The target here is the CSON013684 protein from Culicoides, the biting midges; the chain shown may be only one domain of it. The binder is a nanobody, a single antibody domain that grips mainly with three loops, CDR1, CDR2 and CDR3. Residues in both chains are numbered sequentially along the sequences shown.

Target sequence: MLSHKIILLSIIYLSYHIDFSYQSKDKASLKVTNKIYSNLFVRRREEHKHLLQHLKTTDKYEKRYKLIELAFEKIINGLRDSKGTLEDVNYNPGLEFPDDQGITDALAFVLENTCLLSDLILHFPDISYRILKNVRDWKPLLNWCIKYTKQVDQVVDNISMKMLELSYQEINEEERSPEYFNPYLEANQKKQPNQDIRKINEKKPKKKIKKGPQLTGGRSEL

Starting binder sequence: QVQLQESGGGLVQAGGSLRLSCAASGRTSMIFAMGWFRKAPGKEREFVAAIRLLDGSIYYADSVKGRFAFSRDNAKNTVYLQMNSLKPEDTAVYYCVAGLSVLAKIDDPNEYNYWGQGTQVTVSS

Predicted structure:
Amino acid sequence: MLSHKIILLSIIYLSYHIDFSYQSKDKASLKVTNKIYSNLFVRRREEHKHLLQHLKTTDKYEKRYKLIELAFEKIINGLRDSKGTLEDVNYNPGLEFPDDQGITDALAFVLENTCLLSDLILHFPDISYRILKNVRDWKPLLNWCIKYTKQVDQVVDNISMKMLELSYQEINEEERSPEYFNPYLEANQKKQPNQDIRKINEKKPKKKIKKGPQLTGGRSEL
Amino acid sequence: QVQLQESGGGLVQAGGSLRLSCAASGRTSMIFAMGWFRKAPGKEREFVAAIRLLDGSIYYADSVKGRFAFSRDNAKNTVYLQMNSLKPEDTAVYYCVAGLSVLAKIDDPNEYNYWGQGTQVTVSS
Repeated sequence: MLSHKIILLSIIYLSYHIDFSYQSKDKASLKVTNKIYSNLFVRRREEHKHLLQHLKTTDKYEKRYKLIELAFEKIINGLRDSKGTLEDVNYNPGLEFPDDQGITDALAFVLENTCLLSDLILHFPDISYRILKNVRDWKPLLNWCIKYTKQVDQVVDNISMKMLELSYQEINEEERSPEYFNPYLEANQKKQPNQDIRKINEKKPKKKIKKGPQLTGGRSEL
Repeated sequence: QVQLQESGGGLVQAGGSLRLSCAASGRTSMIFAMGWFRKAPGKEREFVAAIRLLDGSIYYADSVKGRFAFSRDNAKNTVYLQMNSLKPEDTAVYYCVAGLSVLAKIDDPNEYNYWGQGTQVTVSS
């Protein structure tokens, strides 16, 4: 017990010193980055799943709406800036991770947050579209982000690739395959053979106006 | 890239106050967290306070809760740490930090991509 605690404190101390020493000079030149970043990307996707669970279990519509609105606003602004950075330097997404920290940060931002927006759109399409209708040129931006991110298949895991493909079809109705459905809404319906009952239960709440806008809210908690 | 510029450190008597400032510049649109860590001689780097920009939640280490107040100015991309009732054990180099992950573990230094140069705070007995 005591030796375990001492060992743990030593690991924490060494981690701090290694991390700063590693970041001082050689990090940019030695970032063999696709493998290292792939592991970080998976961890970020796990964090995104926890955010989705929190949003699903939030008991107030106004809290849920406000959290998603804040996420869209922050992420959209960051995606516009990151897209601009990547285009200015003409970085090819199929190559090894870049050495420049500014370019690396922009690339990582696009990869991670395009996936998070895809999650939000698929799990909360009604709220997402209500927010997005007020965002200038949102569809060209998201289409660019999705296509760009799909090109980085050496980093983006297969599950996230499937999410990106679903979100692309969700926002581009004219390009949907005939078999397209949003499994995060319709999966609950697919357990029942009777389509009429499922349609009543699943489709109505998204388009019902009984609740109206419930955008009254103070600060939201995560 | 993001640059972080700290100011406001110095020497103060125990019981006194200081106000640290940190201005972020560059590609600040990607920042999801800003905060402060401190490093005292012979001690590990310690979380002090941070804000999660997604929802504005502010977090404090137990050792500073009630004495330090974190605030921000969104228009200037600047955060502040008002340090009151300072004690000799608050003596440290204070680092401003910025993180790019939407749900970074707020008290984990490895979750912060950018670190300022640090500003010395010295509290004499």

The structures and the outcomes below all came from computation, not from experiment, so every effect on binding is a prediction.

The starting design sat on a helical surface of the target that mixes greasy patches with charged residues. From CDR1, binder R27 hydrogen-bonded to target T85 and to the backbone of G102, S29 hydrogen-bonded to D81, and M30 and F32 lay against F109. From CDR2, L54 covered L70 and A71. CDR3 supplied the rest: L100 against D105, V102 against L116, L103 against E47 and L51, E111 in salt bridges with R43 and R44, and Y114 hydrogen-bonded to D105.

The first variant carried two CDR3 edits, L103M and N113R. L103 rested on target E47 and L51, while N113 made only a backbone hydrogen bond to Q101. The pair was predicted to strengthen binding, and both edits were carried forward. M103 kept its predecessor's contacts, whereas R113 lay against Q101 and formed a salt bridge with D105. That new pairing of opposite charges is a likely source of the gain, though the edits were not separated.

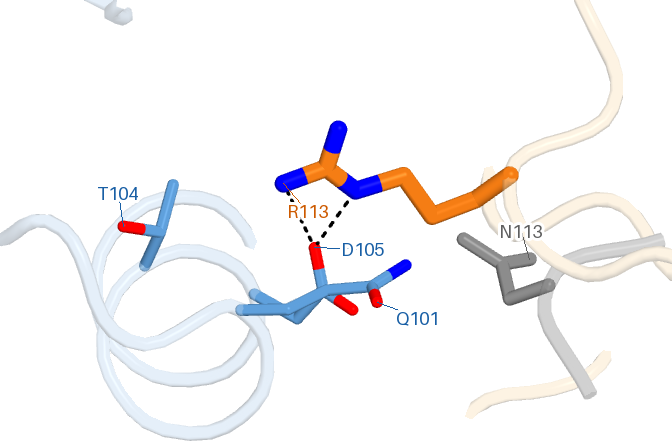
Close-up of N113R, with the old side chain in gray, the new one in orange and target residues Q101, T104 and D105 in blue. Each close-up shows one of several predicted models, with close polar atoms joined by dashes; the discussion ignores those that don't recur across predictions.

The next variant had one edit in CDR2, R52N. In the running best, R52 had no steady contact with the target. The edit was predicted to be harmless, with binding about the same, and the running best was kept. N52 touched nothing either, which fits the flat result, although the modelled pose shifted and a few contacts elsewhere were exchanged.

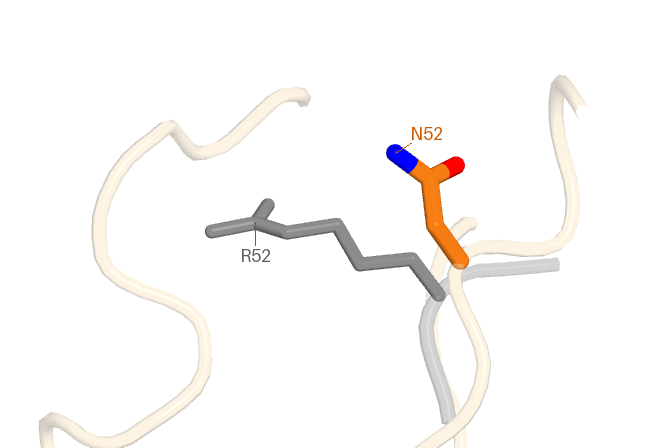
Close-up of R52N, where no target residue is close enough to be drawn.

M30L came next, a single edit in CDR1. M30 lay against target F109. The variant was predicted to bind more tightly, and L30 joined the running best. The leucine touched G78 as well as F109, and nearby R27 now lay against D81. Both side chains are greasy, so the gain probably reflects a better fit, not a new kind of chemistry.

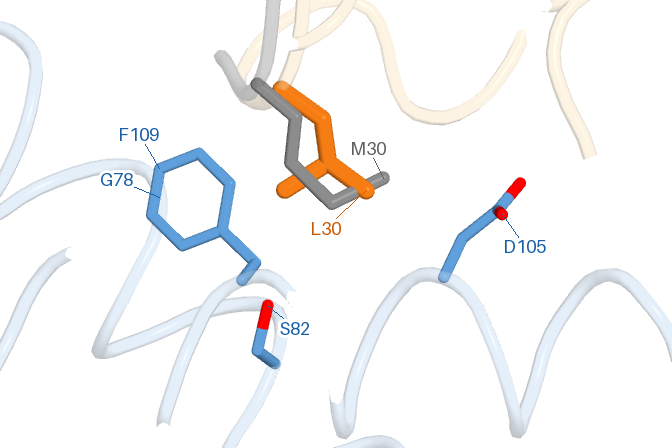
Close-up of M30L beside target residues G78, S82, D105 and F109.

Two edits followed together: L30S in CDR1 and L100K in CDR3. L30 covered G78 and F109, and L100 lay against D105. This variant was predicted to weaken binding greatly, so neither edit was kept. S30 still touched F109 but no longer G78, while K100 gained a salt bridge with D105. The small, polar serine probably gave up greasy contact that the new charge pair did not repay.

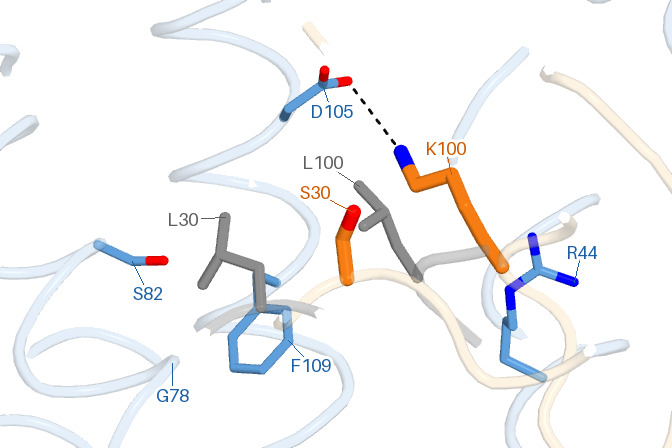
Close-up of L30S and L100K beside target residues R44, G78, S82, D105 and F109.

The following variant changed CDR3 twice, with M103V and Y114R. M103 touched E47 and L51; Y114 lay against Q101 and hydrogen-bonded to D105. Together the edits were predicted to impair binding, and the running best stood. R114 kept hold of Q101 and gained a salt bridge with D105, but V103 had no steady contact left. The shorter side chain may have cost more than the added charge returned.

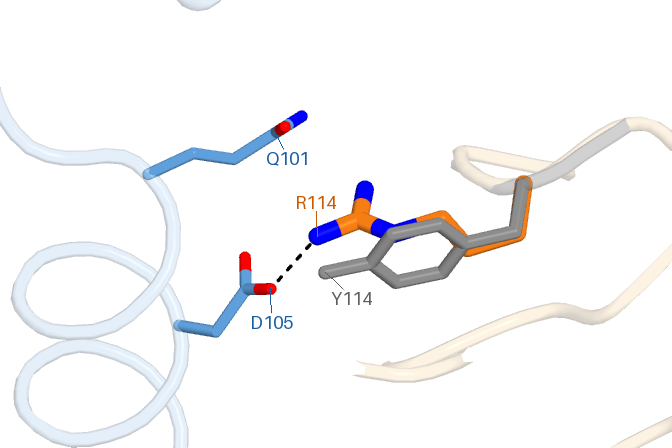
Close-up of Y114R beside target residues Q101 and D105, with the old binder laid onto the new pose.

Three edits then came at once: I31E in CDR1, with L100A and E111Q in CDR3. I31 reached K74 only through its backbone, L100 lay against D105, and E111 held R43 and R44 in salt bridges despite sitting near the like-charged E47. The combination was predicted to be very harmful, and the running best was retained. E31 kept the backbone hydrogen bond, A100 touched nothing steadily, and Q111 managed only a hydrogen bond to R44. Losing the negative charge that faced two arginines is one likely cause.

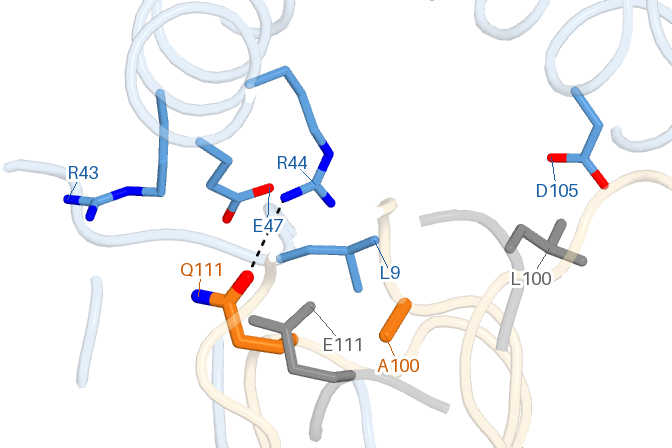
Close-up of E111Q and L100A beside target residues L9, R43, R44, E47 and D105.

S101T was a lone edit in CDR3. S101 lay against R44 and hydrogen-bonded to E47. The change was predicted to leave binding about the same, so the running best did not move. T101 still touched R44 but lost the bond to E47. Threonine is nearly as small as serine and carries the same hydroxyl group, which may be why so little changed.

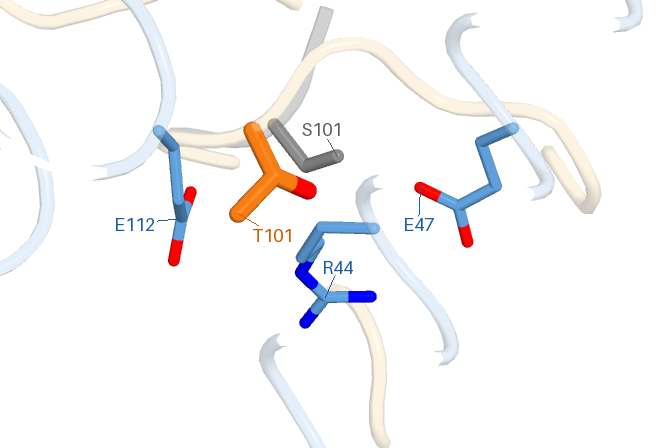
Close-up of S101T beside target residues R44, E47 and E112.

The next variant joined S29R in CDR1 to L100N and R113N in CDR3. S29 hydrogen-bonded to D81 and, through its backbone, to K74; L100 touched D105; R113 formed its salt bridge with D105. Binding was predicted to be far weaker, and none of the edits was adopted. The model settled on no reliable arrangement, so new contacts cannot be read. R113N merely restored the starting residue, so the size of the drop probably owes something to the other two edits.

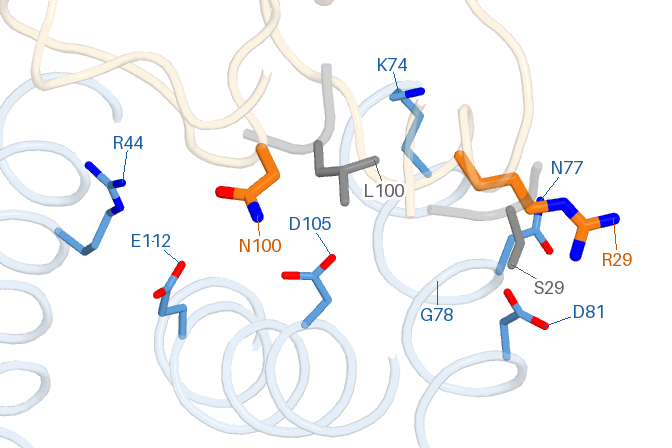
Close-up of S29R and L100N beside target residues R44, K74, N77, G78, D81, D105 and E112.

L54V in CDR2 was then combined with R113W and Y114E in CDR3. L54 covered L70 and A71, R113 paired with D105, and Y114 touched Q101 and hydrogen-bonded to D105. The trio was predicted to weaken binding greatly, leaving the running best in place. No trustworthy pose emerged to show what replaced those contacts. One plausible problem is charge: the edits removed a positive side chain near D105 and added a negative one.

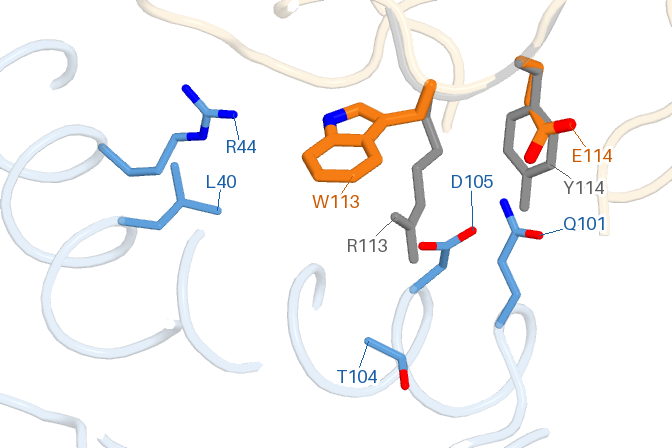
Close-up of R113W and Y114E beside target residues L40, R44, Q101, T104 and D105, with the variant laid onto the earlier design's pose.

Another triple variant held L30Y in CDR1 and L100F and S101R in CDR3. L30 sat on G78 and F109, L100 on D105, and S101 on R44 with a hydrogen bond to E47. It was predicted to bind much more weakly, and the running best remained. Yet Y30 added contact with D81, F100 added F109, and R101 formed a salt bridge with E112. Contacts alone therefore do not explain the fall; the visible liability is R101's positive charge close to that of R44.

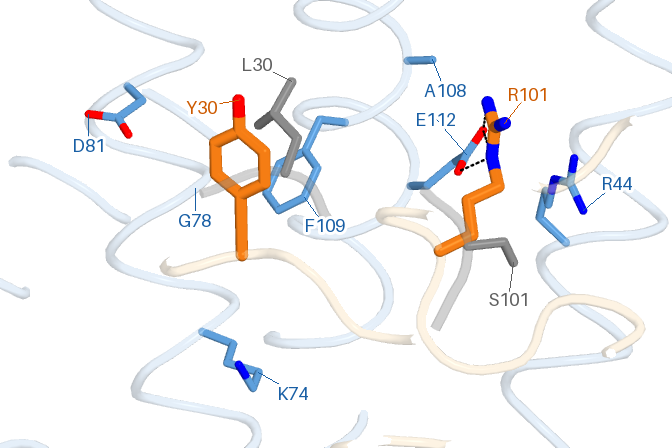
Close-up of L30Y and S101R beside target residues R44, K74, G78, D81, A108, F109 and E112.

R27G in CDR1, L54A in CDR2 and Y114L in CDR3 formed the next variant. R27 made a salt bridge with D81 and a hydrogen bond to T85, L54 covered L70 and A71, and Y114 held Q101 and D105. Together they were predicted to be severely harmful, and the running best was unchanged. The new pose was too uncertain to interpret. Glycine has no side chain with which to replace the arginine's charge, a probable part of the loss.

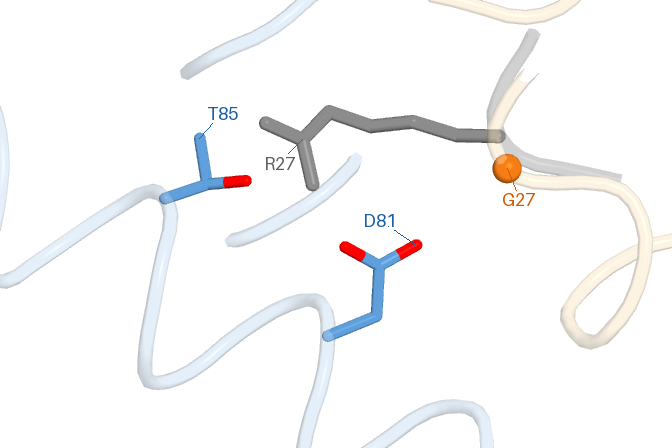
Close-up of R27G beside target residues D81 and T85, with the variant laid onto the earlier design's pose.

Three CDR3 edits came next: S101Q, E111Q and R113H. S101 touched R44 and E47, E111 paired with R43 and R44, and R113 paired with D105. The variant was predicted to impair binding severely, so the running best carried on. Again the model offered no dependable contacts. Glutamine is neutral and histidine is often so, which suggests that charge pairing was weakened at both ends of this stretch.

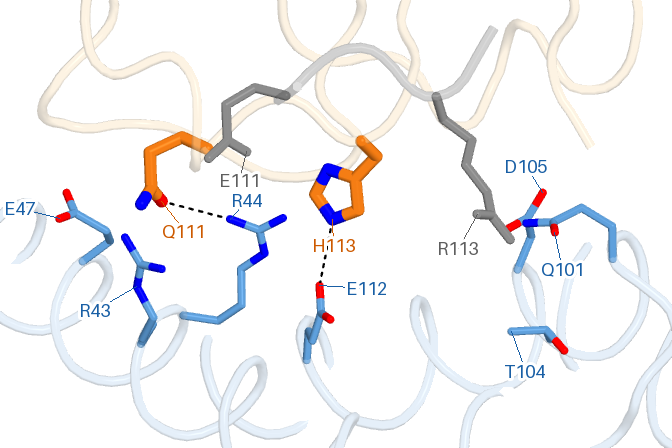
Close-up of R113H and E111Q beside target residues R43, R44, E47, Q101, T104, D105 and E112.

The variant after that had R27Y and L30K in CDR1 and R113I in CDR3. R27 paired with D81, L30 rested on G78 and F109, and R113 paired with D105. Its binding was predicted to be far weaker, and all three edits were dropped. With no firm pose, the new contacts are unknown. Both tyrosine and isoleucine lack the positive charge of the arginines they replaced, which may have left D81 and D105 poorly matched.

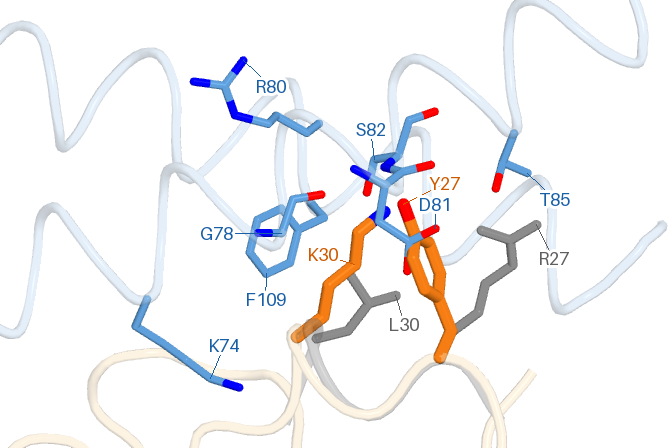
Close-up of L30K and R27Y beside target residues K74, G78, R80, D81, S82, T85 and F109, with the variant laid onto the earlier design's pose.

L30V in CDR1 was paired with E111T in CDR3. L30 touched G78 and F109, while E111 held R43 and R44. The pair was predicted to weaken binding greatly and was not carried forward. V30 kept F109 but lost G78, and T111 had no steady contact. The lost salt bridges probably mattered, though the shorter side chain at 30 may have contributed.

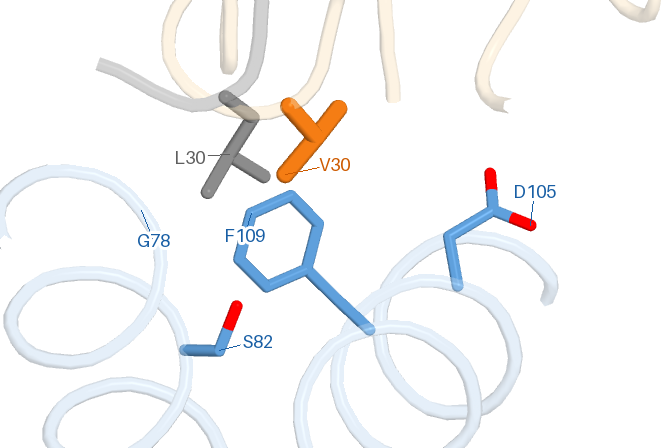
Close-up of L30V beside target residues G78, S82, D105 and F109.

A further triple variant combined A33Y in CDR1 with V102I and A104I in CDR3. A33 had no steady contact, V102 lay against L116, and A104 only grazed E47. This set was predicted to improve binding, and all three edits entered the running best. I102 reached L51 as well as L116, so its slightly larger greasy side chain may have helped. Y33 and I104 made no steady contact, and their share cannot be read from the interface.

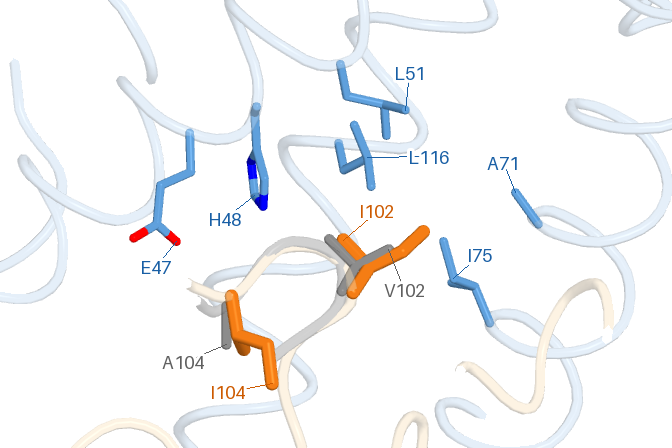
Close-up of V102I and A104I beside target residues E47, H48, L51, A71, I75 and L116.

I106L, a single CDR3 edit, followed. I106 had no steady contact with the target. The variant was predicted to bind about as tightly as the running best, which was kept. L106 also stayed clear of the target, consistent with exchanging two greasy side chains of equal size away from the interface.

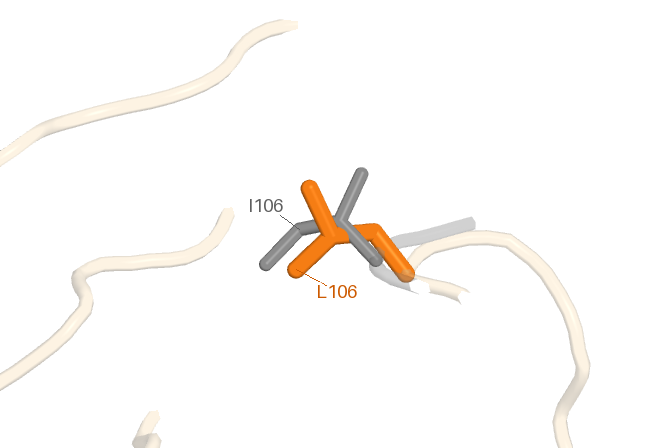
Close-up of I106L, where no target residue is close enough to be drawn.

The last variant brought together L30D in CDR1 and M103Y and R113T in CDR3. L30 touched G78, D105 and F109, M103 lay against L51, and R113 touched Q101 and paired with D105. The trio was predicted to be very harmful, and the running best survived. No reliable new contacts could be seen. D30 and T113 would put a negative charge near D105 and remove a positive one, a likely mismatch.

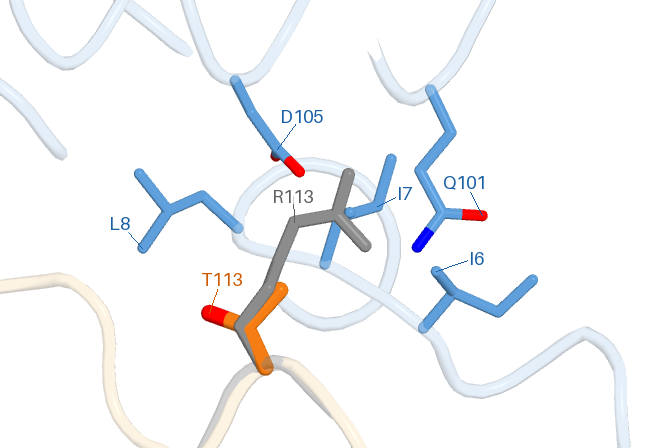
Close-up of R113T beside target residues I6, I7, L8, Q101 and D105, with the variant laid onto the earlier design's pose.

The overall best was therefore the starting design with M30L, A33Y, V102I, L103M, A104I and N113R, predicted to bind far more tightly than the start.

Final binder sequence: QVQLQESGGGLVQAGGSLRLSCAASGRTSLIFYMGWFRKAPGKEREFVAAIRLLDGSIYYADSVKGRFAFSRDNAKNTVYLQMNSLKPEDTAVYYCVAGLSIMIKIDDPNEYRYWGQGTQVTVSS

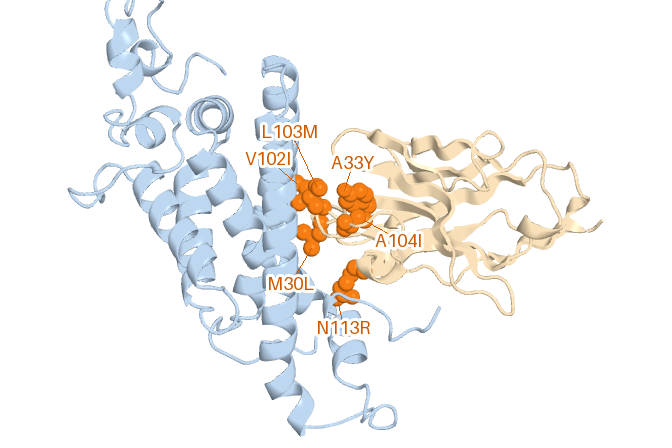
The whole final complex, with the target in pale blue, the binder in pale orange and the side chains that differ from the start shown as orange spheres.

What this target wants, as far as the predictions go, is a greasy center framed by matched charges. Position 30 favors leucine, which covers G78 and F109; this is the best-supported lesson, because M30L was tried alone. Serine, tyrosine, lysine, valine and aspartate there all appeared in much weaker variants, but always beside other edits. Leucine at 54 suits L70 and A71, isoleucine at 102 suits L51 and L116, and methionine at 103 suits L51. Leucine at 100 is also worth keeping, since every variant that replaced it fell sharply, though never through that edit alone.

Around this center, the predictions favor arginine at 27 facing D81, arginine at 113 facing D105, and glutamate at 111 facing R43 and R44. Tyrosine at 114, which touches Q101 and D105, also looks better left alone. Position 101 accepts a small hydroxyl side chain, serine or threonine, beside R44. Positions 52 and 106 tolerated their single edits and offer little direct grip.

The things to avoid are neutral replacements for the paired charges, like charges set against each other, and shortened side chains on the greasy patch. Most of these warnings come from combined edits, so they are sound cautions, not proven rules. A new salt bridge was no guarantee either: variants that gained one at 100, 101 or 114 were still predicted to bind more weakly.